User: The target is an iron-sulfur cluster assembly accessory protein from Methanosarcinaceae.

Target sequence: MVEITDNAAVELKALLEEQGKEGLALRVFVAGMSCCGVQYGMSLEDDISEEHDLVVEDKGLKIVMNKDDADGLSEAKIDYVDGPSGKGFIIDNQNGGGCNTSSCGGGCC

Starting nanobody, numbered sequentially along the chain: EVQLVESGGGLVQAGGSLRLSCAASGSDLHRNLNRWYRQAPGKQRELVASILPSGSTYYVDSVKGRFTISRDNAENTLYLQMNSLKPEDTAVYYCWDLQLGPNMLFYWGQGTQVTVSS

A model of the two together, with the target as the first chain:
Amino acid sequence: MVEITDNAAVELKALLEEQGKEGLALRVFVAGMSCCGVQYGMSLEDDISEEHDLVVEDKGLKIVMNKDDADGLSEAKIDYVDGPSGKGFIIDNQNGGGCNTSSCGGGCC
Amino acid sequence: EVQLVESGGGLVQAGGSLRLSCAASGSDLHRNLNRWYRQAPGKQRELVASILPSGSTYYVDSVKGRFTISRDNAENTLYLQMNSLKPEDTAVYYCWDLQLGPNMLFYWGQGTQVTVSS
């Protein structure tokens, strides 16, 4: 099940609610694969298809994904960042085989 | 590095029009969520208009029918056409860009002053 941290949920909910009752939903998707695992993406959309989309509610947010992507998104985690590169939201695999320094020679870096 | 540069603000009589521009570098606005916000003196910053990647638009009730948000993919520029301006529209207007994809980072412009005289 895709997860969202408390901080990310608060910030994203505020952003979505600014548009009122006809507000946005967060879409998450599988963007591709790398040697470090599944690559994820996020979008904000106002269009949800009951036929093709799965809606998951977590921490008061509706998170939308294509039904075909749901299994690939089960380990995804959404977090909020406030750093020198900017503020915003990241999505990454909380269990994925990210590169570590001891295996950088394996081409993952 | 993403940079957003607003222009087109100024002093205008009530009932007049202005077109704000927000030129972007380091971000392709066409595929992003873009917004205009404004902050009047002594007030909190408020949402004015949004445009989604799909092209769908949203406007706060106080500006519906008077303001139009748009963008030009070739110029990589976000616009706000403001018609039938009122003194209560006086504010600093800010361009806002939310990149979509593996990261959703957002960026603010510096702001441009709009003053509507009665």

Advisor: All structures and binding changes discussed here are computed predictions, not measurements.

User: The first trial mutates the nanobody with Pro53Ser+Gly101Phe+Leu105Pro. Pro53 in CDR2 has no steady contact. In CDR3, Gly101 makes a backbone hydrogen bond with target Met42, and Leu105 rests on target Gly88. Does this favour or disfavour binding?

Advisor: It strongly disfavours predicted binding, and no reliable pose emerges. One suspect is Pro105: proline constrains the backbone, and both its neighbours form backbone hydrogen bonds with a target strand.

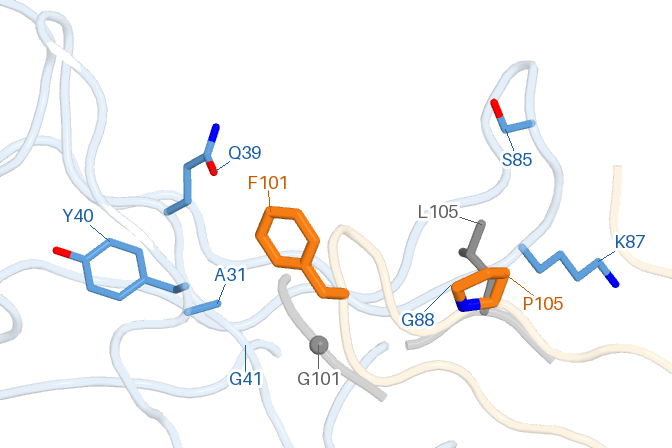
Gly101Phe and Leu105Pro near target Tyr40 and Gly88, with old side chains gray, new ones orange and target residues blue. Here and below, any dashes link polar atoms that lie close in one sampled model; the discussion ignores those that don't recur across predictions.

User: In Leu52Phe+Leu100Ile+Leu105Lys, Leu52 starts against target Leu24 and Asp46, Leu100 grazes target residues 42 to 44, and Leu105 lies on target Gly88. Does this variant outperform the starting design?

Advisor: No, it is predicted to underperform. Phe52 adds target Gln19, Ile100 packs against target Phe29, Met42 and Ser43, and Lys105 hydrogen-bonds to target Ser85. However, binder Tyr107 loses its bond to that serine, and binder Met104 leaves target Leu44. These losses may outweigh the gains.

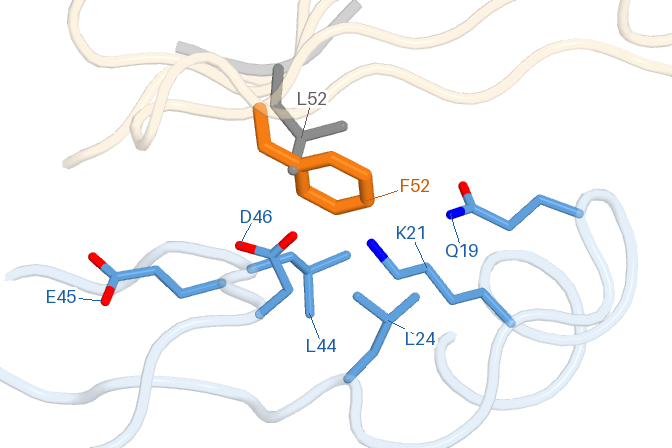
Leu52Phe near target Gln19, Leu24 and Asp46.

User: Can Leu100Gln+Asn103Thr+Leu105Phe be regarded as beneficial? Leu100 and Leu105 sit as before, and Asn103 only brushes target Met42, Phe89 and Ile90.

Advisor: Yes, it is predicted to be beneficial and becomes the best design so far. Gln100 hydrogen-bonds to the backbone of target Leu44, Thr103 packs on target Ile90, and Phe105 spreads over target Val81, Gly86, Lys87, Gly88 and Ile90. Glycines leave the backbone exposed, which plausibly suits a flat ring, although no mutation is isolated here.

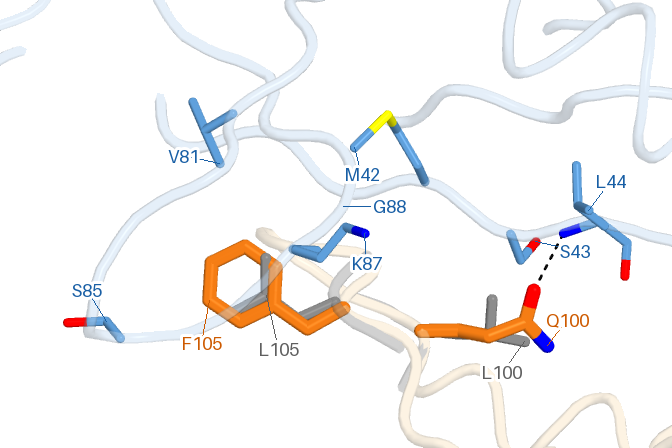
Leu105Phe and Leu100Gln near target Ser43, Leu44, Val81 and Gly88.

User: What does Leu98Phe+Gly101Met do to binding? In CDR3, Leu98 touches target Leu44, and Gly101 has its backbone bond to target Met42.

Advisor: The prediction is essentially unchanged, so neither mutation is kept. Phe98 adds target Met42 and Phe89, while Met101 reaches target Phe29 and Ala31. Binder Gln100 takes over the bond to Met42 but loses the one to Leu44, so extra packing may simply offset rearranged hydrogen bonds.

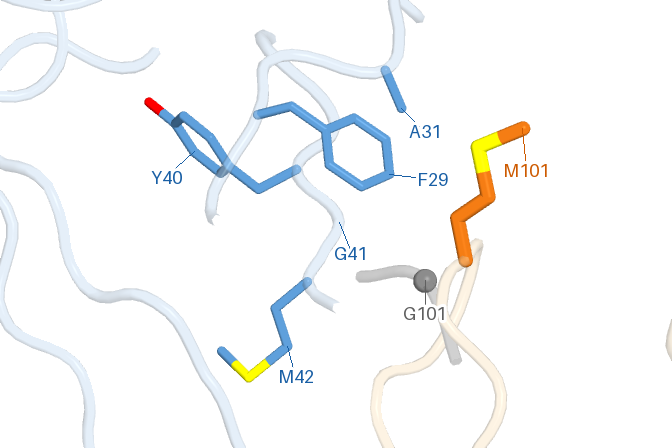
Gly101Met near target Phe29, Ala31 and Met42.

User: Does Leu52Ile+Phe105Tyr beat the best design so far? Leu52 contacts target Leu24, Glu45 and Asp46, and Phe105 covers the target patch around Gly88.

Advisor: No, computed performance is on par, and nothing is carried forward. Ile52 retains target Leu24 and Asp46, and Tyr105 covers a similar patch, trading target Ile90 for Ser85. Both swaps preserve the side chain's character, which probably explains the tie.

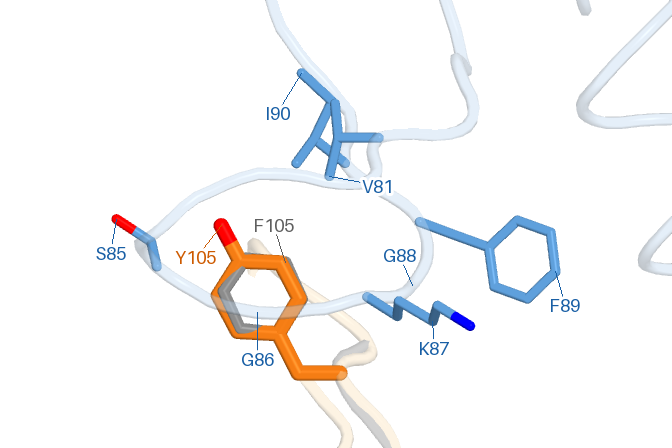
Phe105Tyr near target Val81, Ser85, Gly88 and Ile90.

User: Is Leu52Arg+Gly101Asp+Pro102Asp helpful? Leu52 sits by target Leu24, Glu45 and Asp46, while Gly101 and Pro102 make backbone bonds with target Met42 and Ile91, respectively.

Advisor: No, it is predicted to be highly detrimental, with no dependable placement on the target. Two adjacent aspartates may be costly to bury against these largely nonpolar residues, and arginine may suit target Leu24 poorly despite the acids nearby.

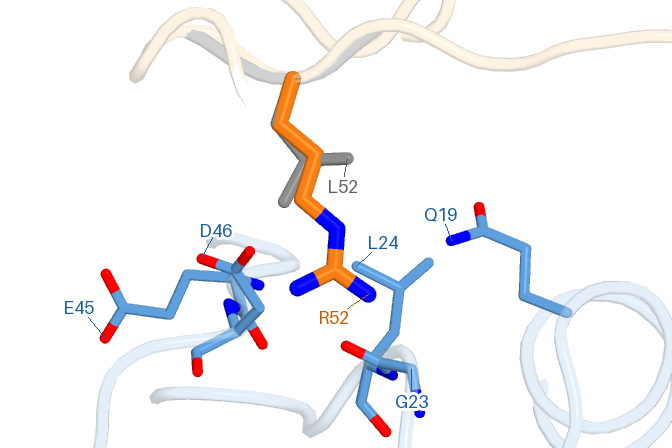
Leu52Arg, overlaid on the earlier pose, near target Leu24, Glu45 and Asp46.

User: How does Ser50Gly+Tyr58Leu+Met104Phe affect binding? In CDR2, Ser50 hydrogen-bonds to target Gln19, and Tyr58 packs there while bonding to target Glu18's backbone. Met104 nestles among target Leu26, Met42, Ser43, Leu44 and Phe89.

Advisor: It disfavours binding in the prediction and is set aside. Phe104 keeps the methionine's partners and Leu58 still touches target Gln19, but both CDR2 hydrogen bonds disappear. Glycine's flexibility or a rigid ring's fit at 104 could also matter; the contacts do not single out a cause.

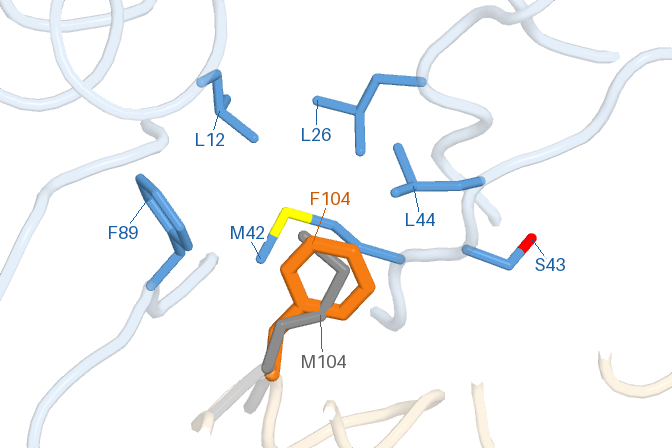
Met104Phe among target Leu26, Met42, Leu44 and Phe89.

User: Does Ser56His+Tyr58Phe+Gly101Phe outperform the best design so far? Ser56 hydrogen-bonds to target Asp46, Tyr58 engages target Glu18 and Gln19, and Gly101 bonds to target Met42.

Advisor: Yes, it is predicted to outperform it and takes its place. His56 both bonds to and packs on target Asp46. Phe101 lies across target Ala31, Gln39, Tyr40 and Gly41, while binder Gln100 assumes the bond to Met42. The added packing seems to outweigh lost hydrogen bonds, including the one to Glu18 that Phe58 cannot make. Gly101Phe also appeared in the first trial, so its companions or background probably caused that setback.

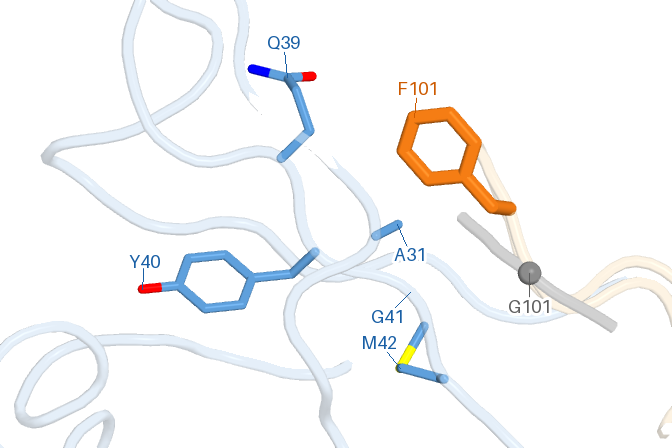
Gly101Phe near target Ala31, Gln39, Tyr40 and Gly41.

User: Is Met104Ala+Phe105Asn beneficial? Met104 sits among target Leu26, Met42, Ser43 and Phe89, and Phe105 covers target Val81 and residues 85 to 88.

Advisor: No, the modelled effect is severely detrimental, and the pose becomes uncertain. Alanine is too short to fill the methionine's space and asparagine is small and polar, so two neighbouring hydrophobic anchors are probably lost together.

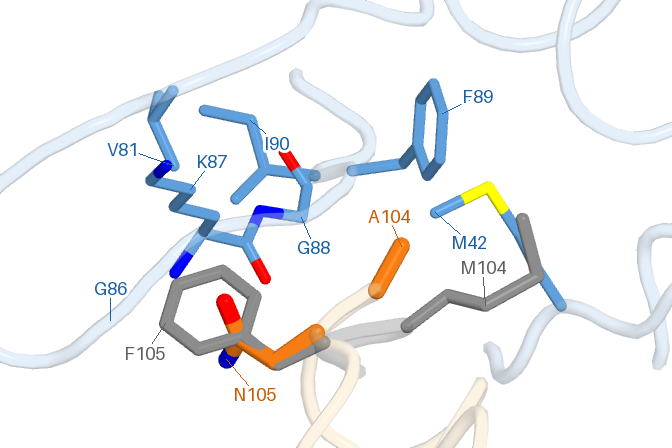
Met104Ala and Phe105Asn, overlaid on the earlier pose, near target Met42, Gly88 and Phe89.

User: Which way does Leu33Ile+Ser54Gln+Phe101Ile push binding? Leu33 in CDR1 touches target Leu44, Ser54 hydrogen-bonds to target Asp46, and Phe101 lies over target Ala31 and residues 39 to 41.

Advisor: It heavily disfavours predicted binding. Ile33 retains target Leu44, but Gln54 loses the Asp46 bond and only skims target Glu45. Ile101 contacts target Phe29 and Ala31, abandoning residues 39 to 41. Binder Leu52 and Pro53 also lose their packing, suggesting that the longer glutamine dislodges CDR2.

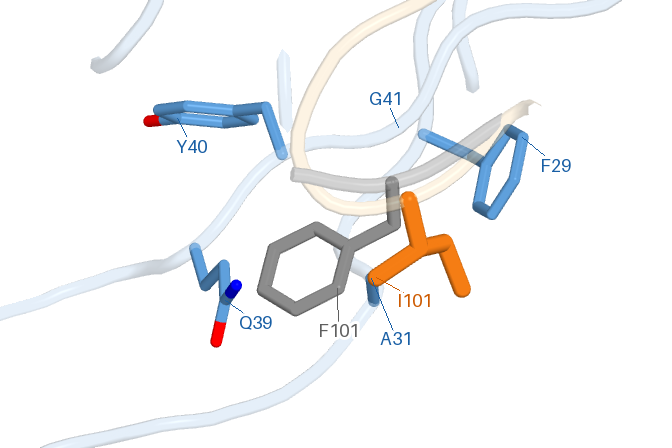
Phe101Ile near target Phe29, Ala31 and Tyr40.

User: Does Arg35Gly+Pro102Glu+Thr103Asp surpass the best design so far? Arg35 in CDR1 forms a salt bridge with target Glu18 and hydrogen-bonds to target Gln19 and the Leu15 backbone. Pro102 grazes target Tyr40, and Thr103 rests on target Ile90.

Advisor: No, it falls far short in the prediction, without a trustworthy pose. Glycine cannot replace the arginine's polar network, and two new acids may be unwelcome on an already acidic target. Either could account for the drop.

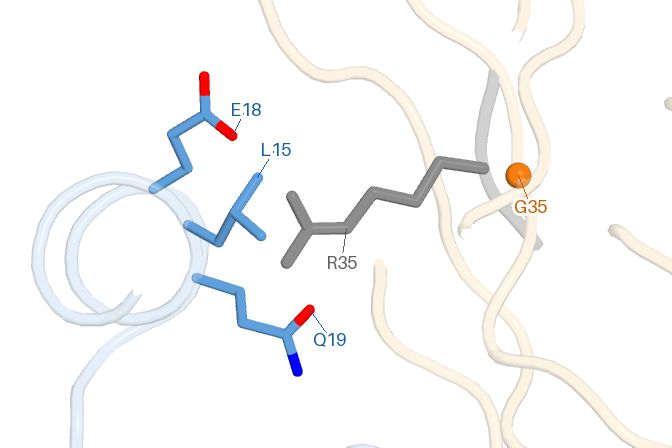
Arg35Gly, overlaid on the earlier pose, near target Leu15, Glu18 and Gln19.

User: Would Gln99Phe+Met104Val+Phe106Gln help? Gln99 hardly touches target Met42, Met104 fills the space by target Leu26 and Phe89, and Phe106 packs on target Lys87 and Gly88, with a backbone bond to Lys87.

Advisor: No, it is expected to be very harmful, and no convincing complex forms. Valine lacks methionine's reach, and glutamine lacks the ring's broad nonpolar face, so packing along the target strand probably suffers.

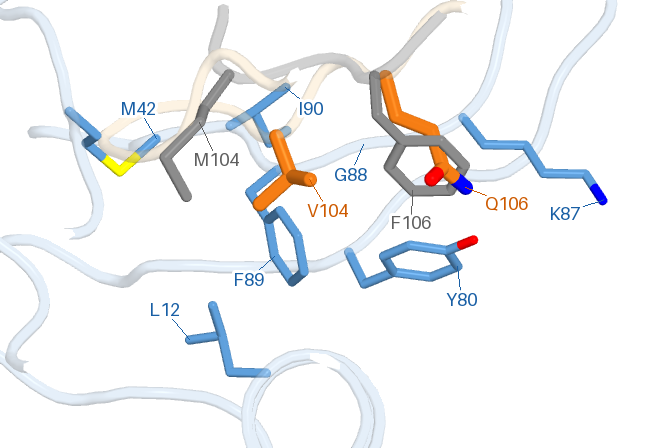
Met104Val and Phe106Gln, overlaid on the earlier pose, near target Met42, Lys87 and Phe89.

User: Does Ser50Ala+Thr103Asn favour or disfavour binding? Ser50 hydrogen-bonds to target Gln19, and Thr103 packs on target Ile90.

Advisor: It favours predicted binding and becomes the best design so far. Ala50 only brushes target Gln19, so that hydrogen bond appears dispensable. Asn103 restores the starting residue and still contacts target Ile90. Binder Met104 regains target Leu44 and binder Phe105 regains Ile90, although Phe101 loses target Gly41. CDR3 may settle more snugly, but neither mutation can claim sole credit.

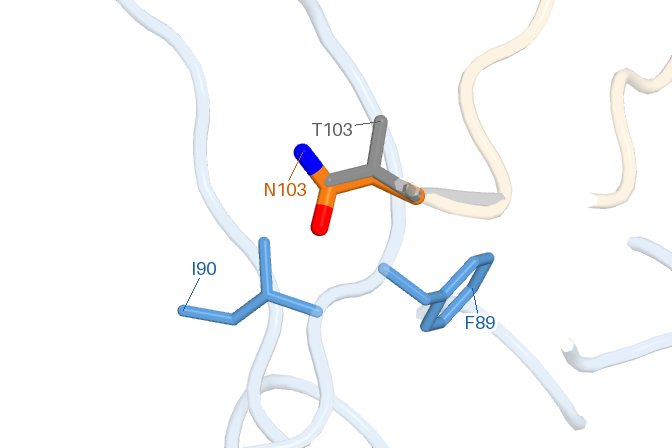
Thr103Asn near target Phe89 and Ile90.

User: Does Ser54Gly+Asn103Glu+Phe106Ala outperform that design? Ser54 bonds to target Asp46, Asn103 touches target Ile90, and Phe106 lies along target Lys87 and Gly88.

Advisor: No, it is predicted to underperform badly, with no well-defined pose. Losing a hydroxyl and an aromatic ring while placing a charge beside a nonpolar residue plausibly weakens several sites at once.

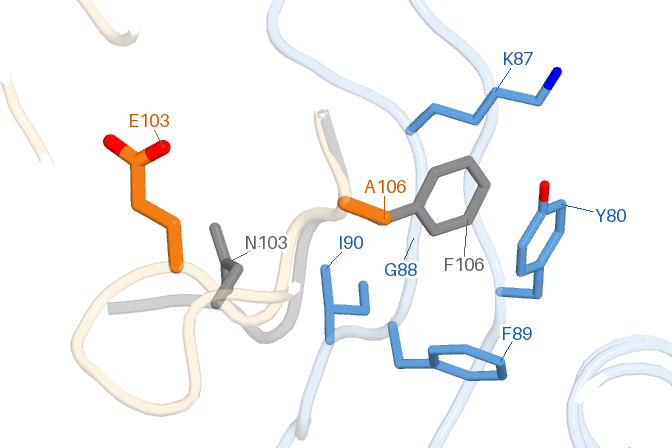
Phe106Ala and Asn103Glu, overlaid on the earlier pose, near target Lys87, Gly88 and Ile90.

User: Can Pro53Leu+Phe105Ala be considered beneficial? Pro53 now packs on target Leu44 and Glu45, and Phe105 spans target Val81, residues 85 to 88 and Ile90.

Advisor: No, it is computed to be strongly detrimental, leaving the binding mode unresolved. A methyl group cannot cover the ring's patch, and replacing proline may also reshape CDR2.

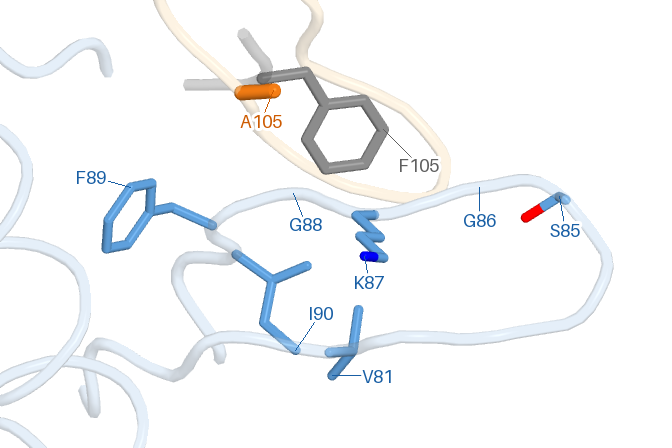
Phe105Ala near target Val81, Gly88 and Ile90.

User: What is the effect of Leu33Arg+Phe58Asn+Phe106Ile? Leu33 packs on target Leu44, Phe58 scarcely meets target Gln19, and Phe106 rests on target Lys87 and Gly88.

Advisor: It sharply disfavours predicted binding, and no credible pose is found. Arginine puts a charge against a leucine, and branched isoleucine may fit the strand less well than a flat ring.

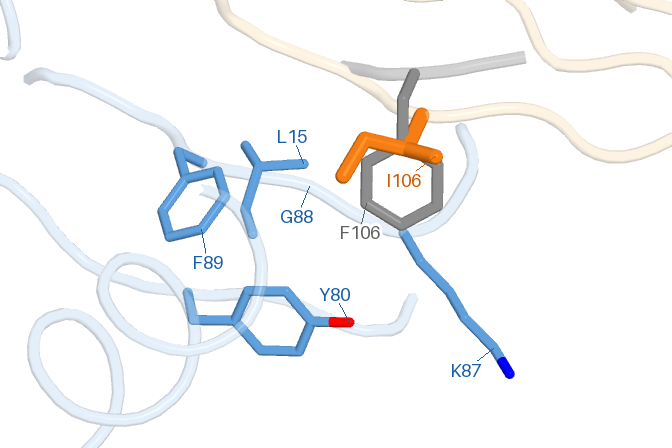
Phe106Ile near target Tyr80, Lys87 and Gly88.

User: Which design is best overall, and what does this target want?

Advisor: The best carries Ser50Ala+Ser56His+Tyr58Phe+Leu100Gln+Gly101Phe+Leu105Phe and is predicted to bind far better than the start.

Final sequence: EVQLVESGGGLVQAGGSLRLSCAASGSDLHRNLNRWYRQAPGKQRELVAAILPSGHTFYVDSVKGRFTISRDNAENTLYLQMNSLKPEDTAVYYCWDLQQFPNMFFYWGQGTQVTVSS

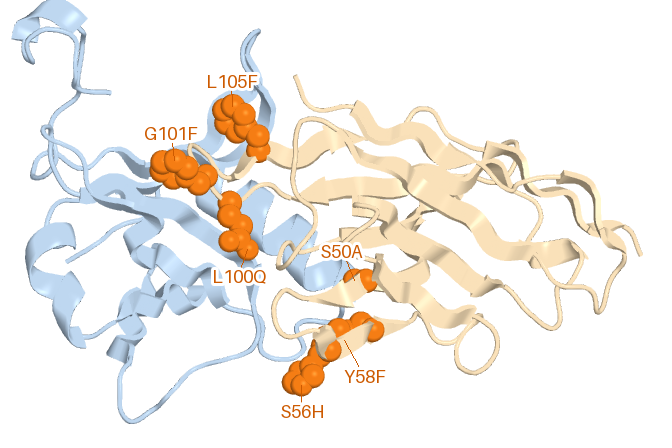
The final complex, with the target pale blue, the binder pale orange and side chains that differ from the start as orange spheres.

The predictions favour a CDR3 that makes backbone bonds from binder positions 100, 104 and 106 to target Met42, Phe89 and Lys87. Its side chains add broad packing: phenylalanine at 101 over target Ala31, Gln39 and Tyr40, methionine at 104 among target Leu26, Met42 and Leu44, and aromatics at 105 and 106 around target Gly88. Tyrosine also seems acceptable at 105.

Elsewhere, the favoured design holds target Glu18 with binder Arg35 and framework Tyr37, and target Asp46 with the hydrogen-bond donors Ser54 and His56. Binder Leu33, Leu52, Trp96 and Leu98 cover target Leu44, Leu24 and Leu15, while alanine suffices at 50.

Since mutations always come in groups, individual preferences remain inferences. The predictions argue against acids at binder positions 101 to 103, smaller side chains at 104 to 106, proline at 105, and removing Arg35 or Ser54.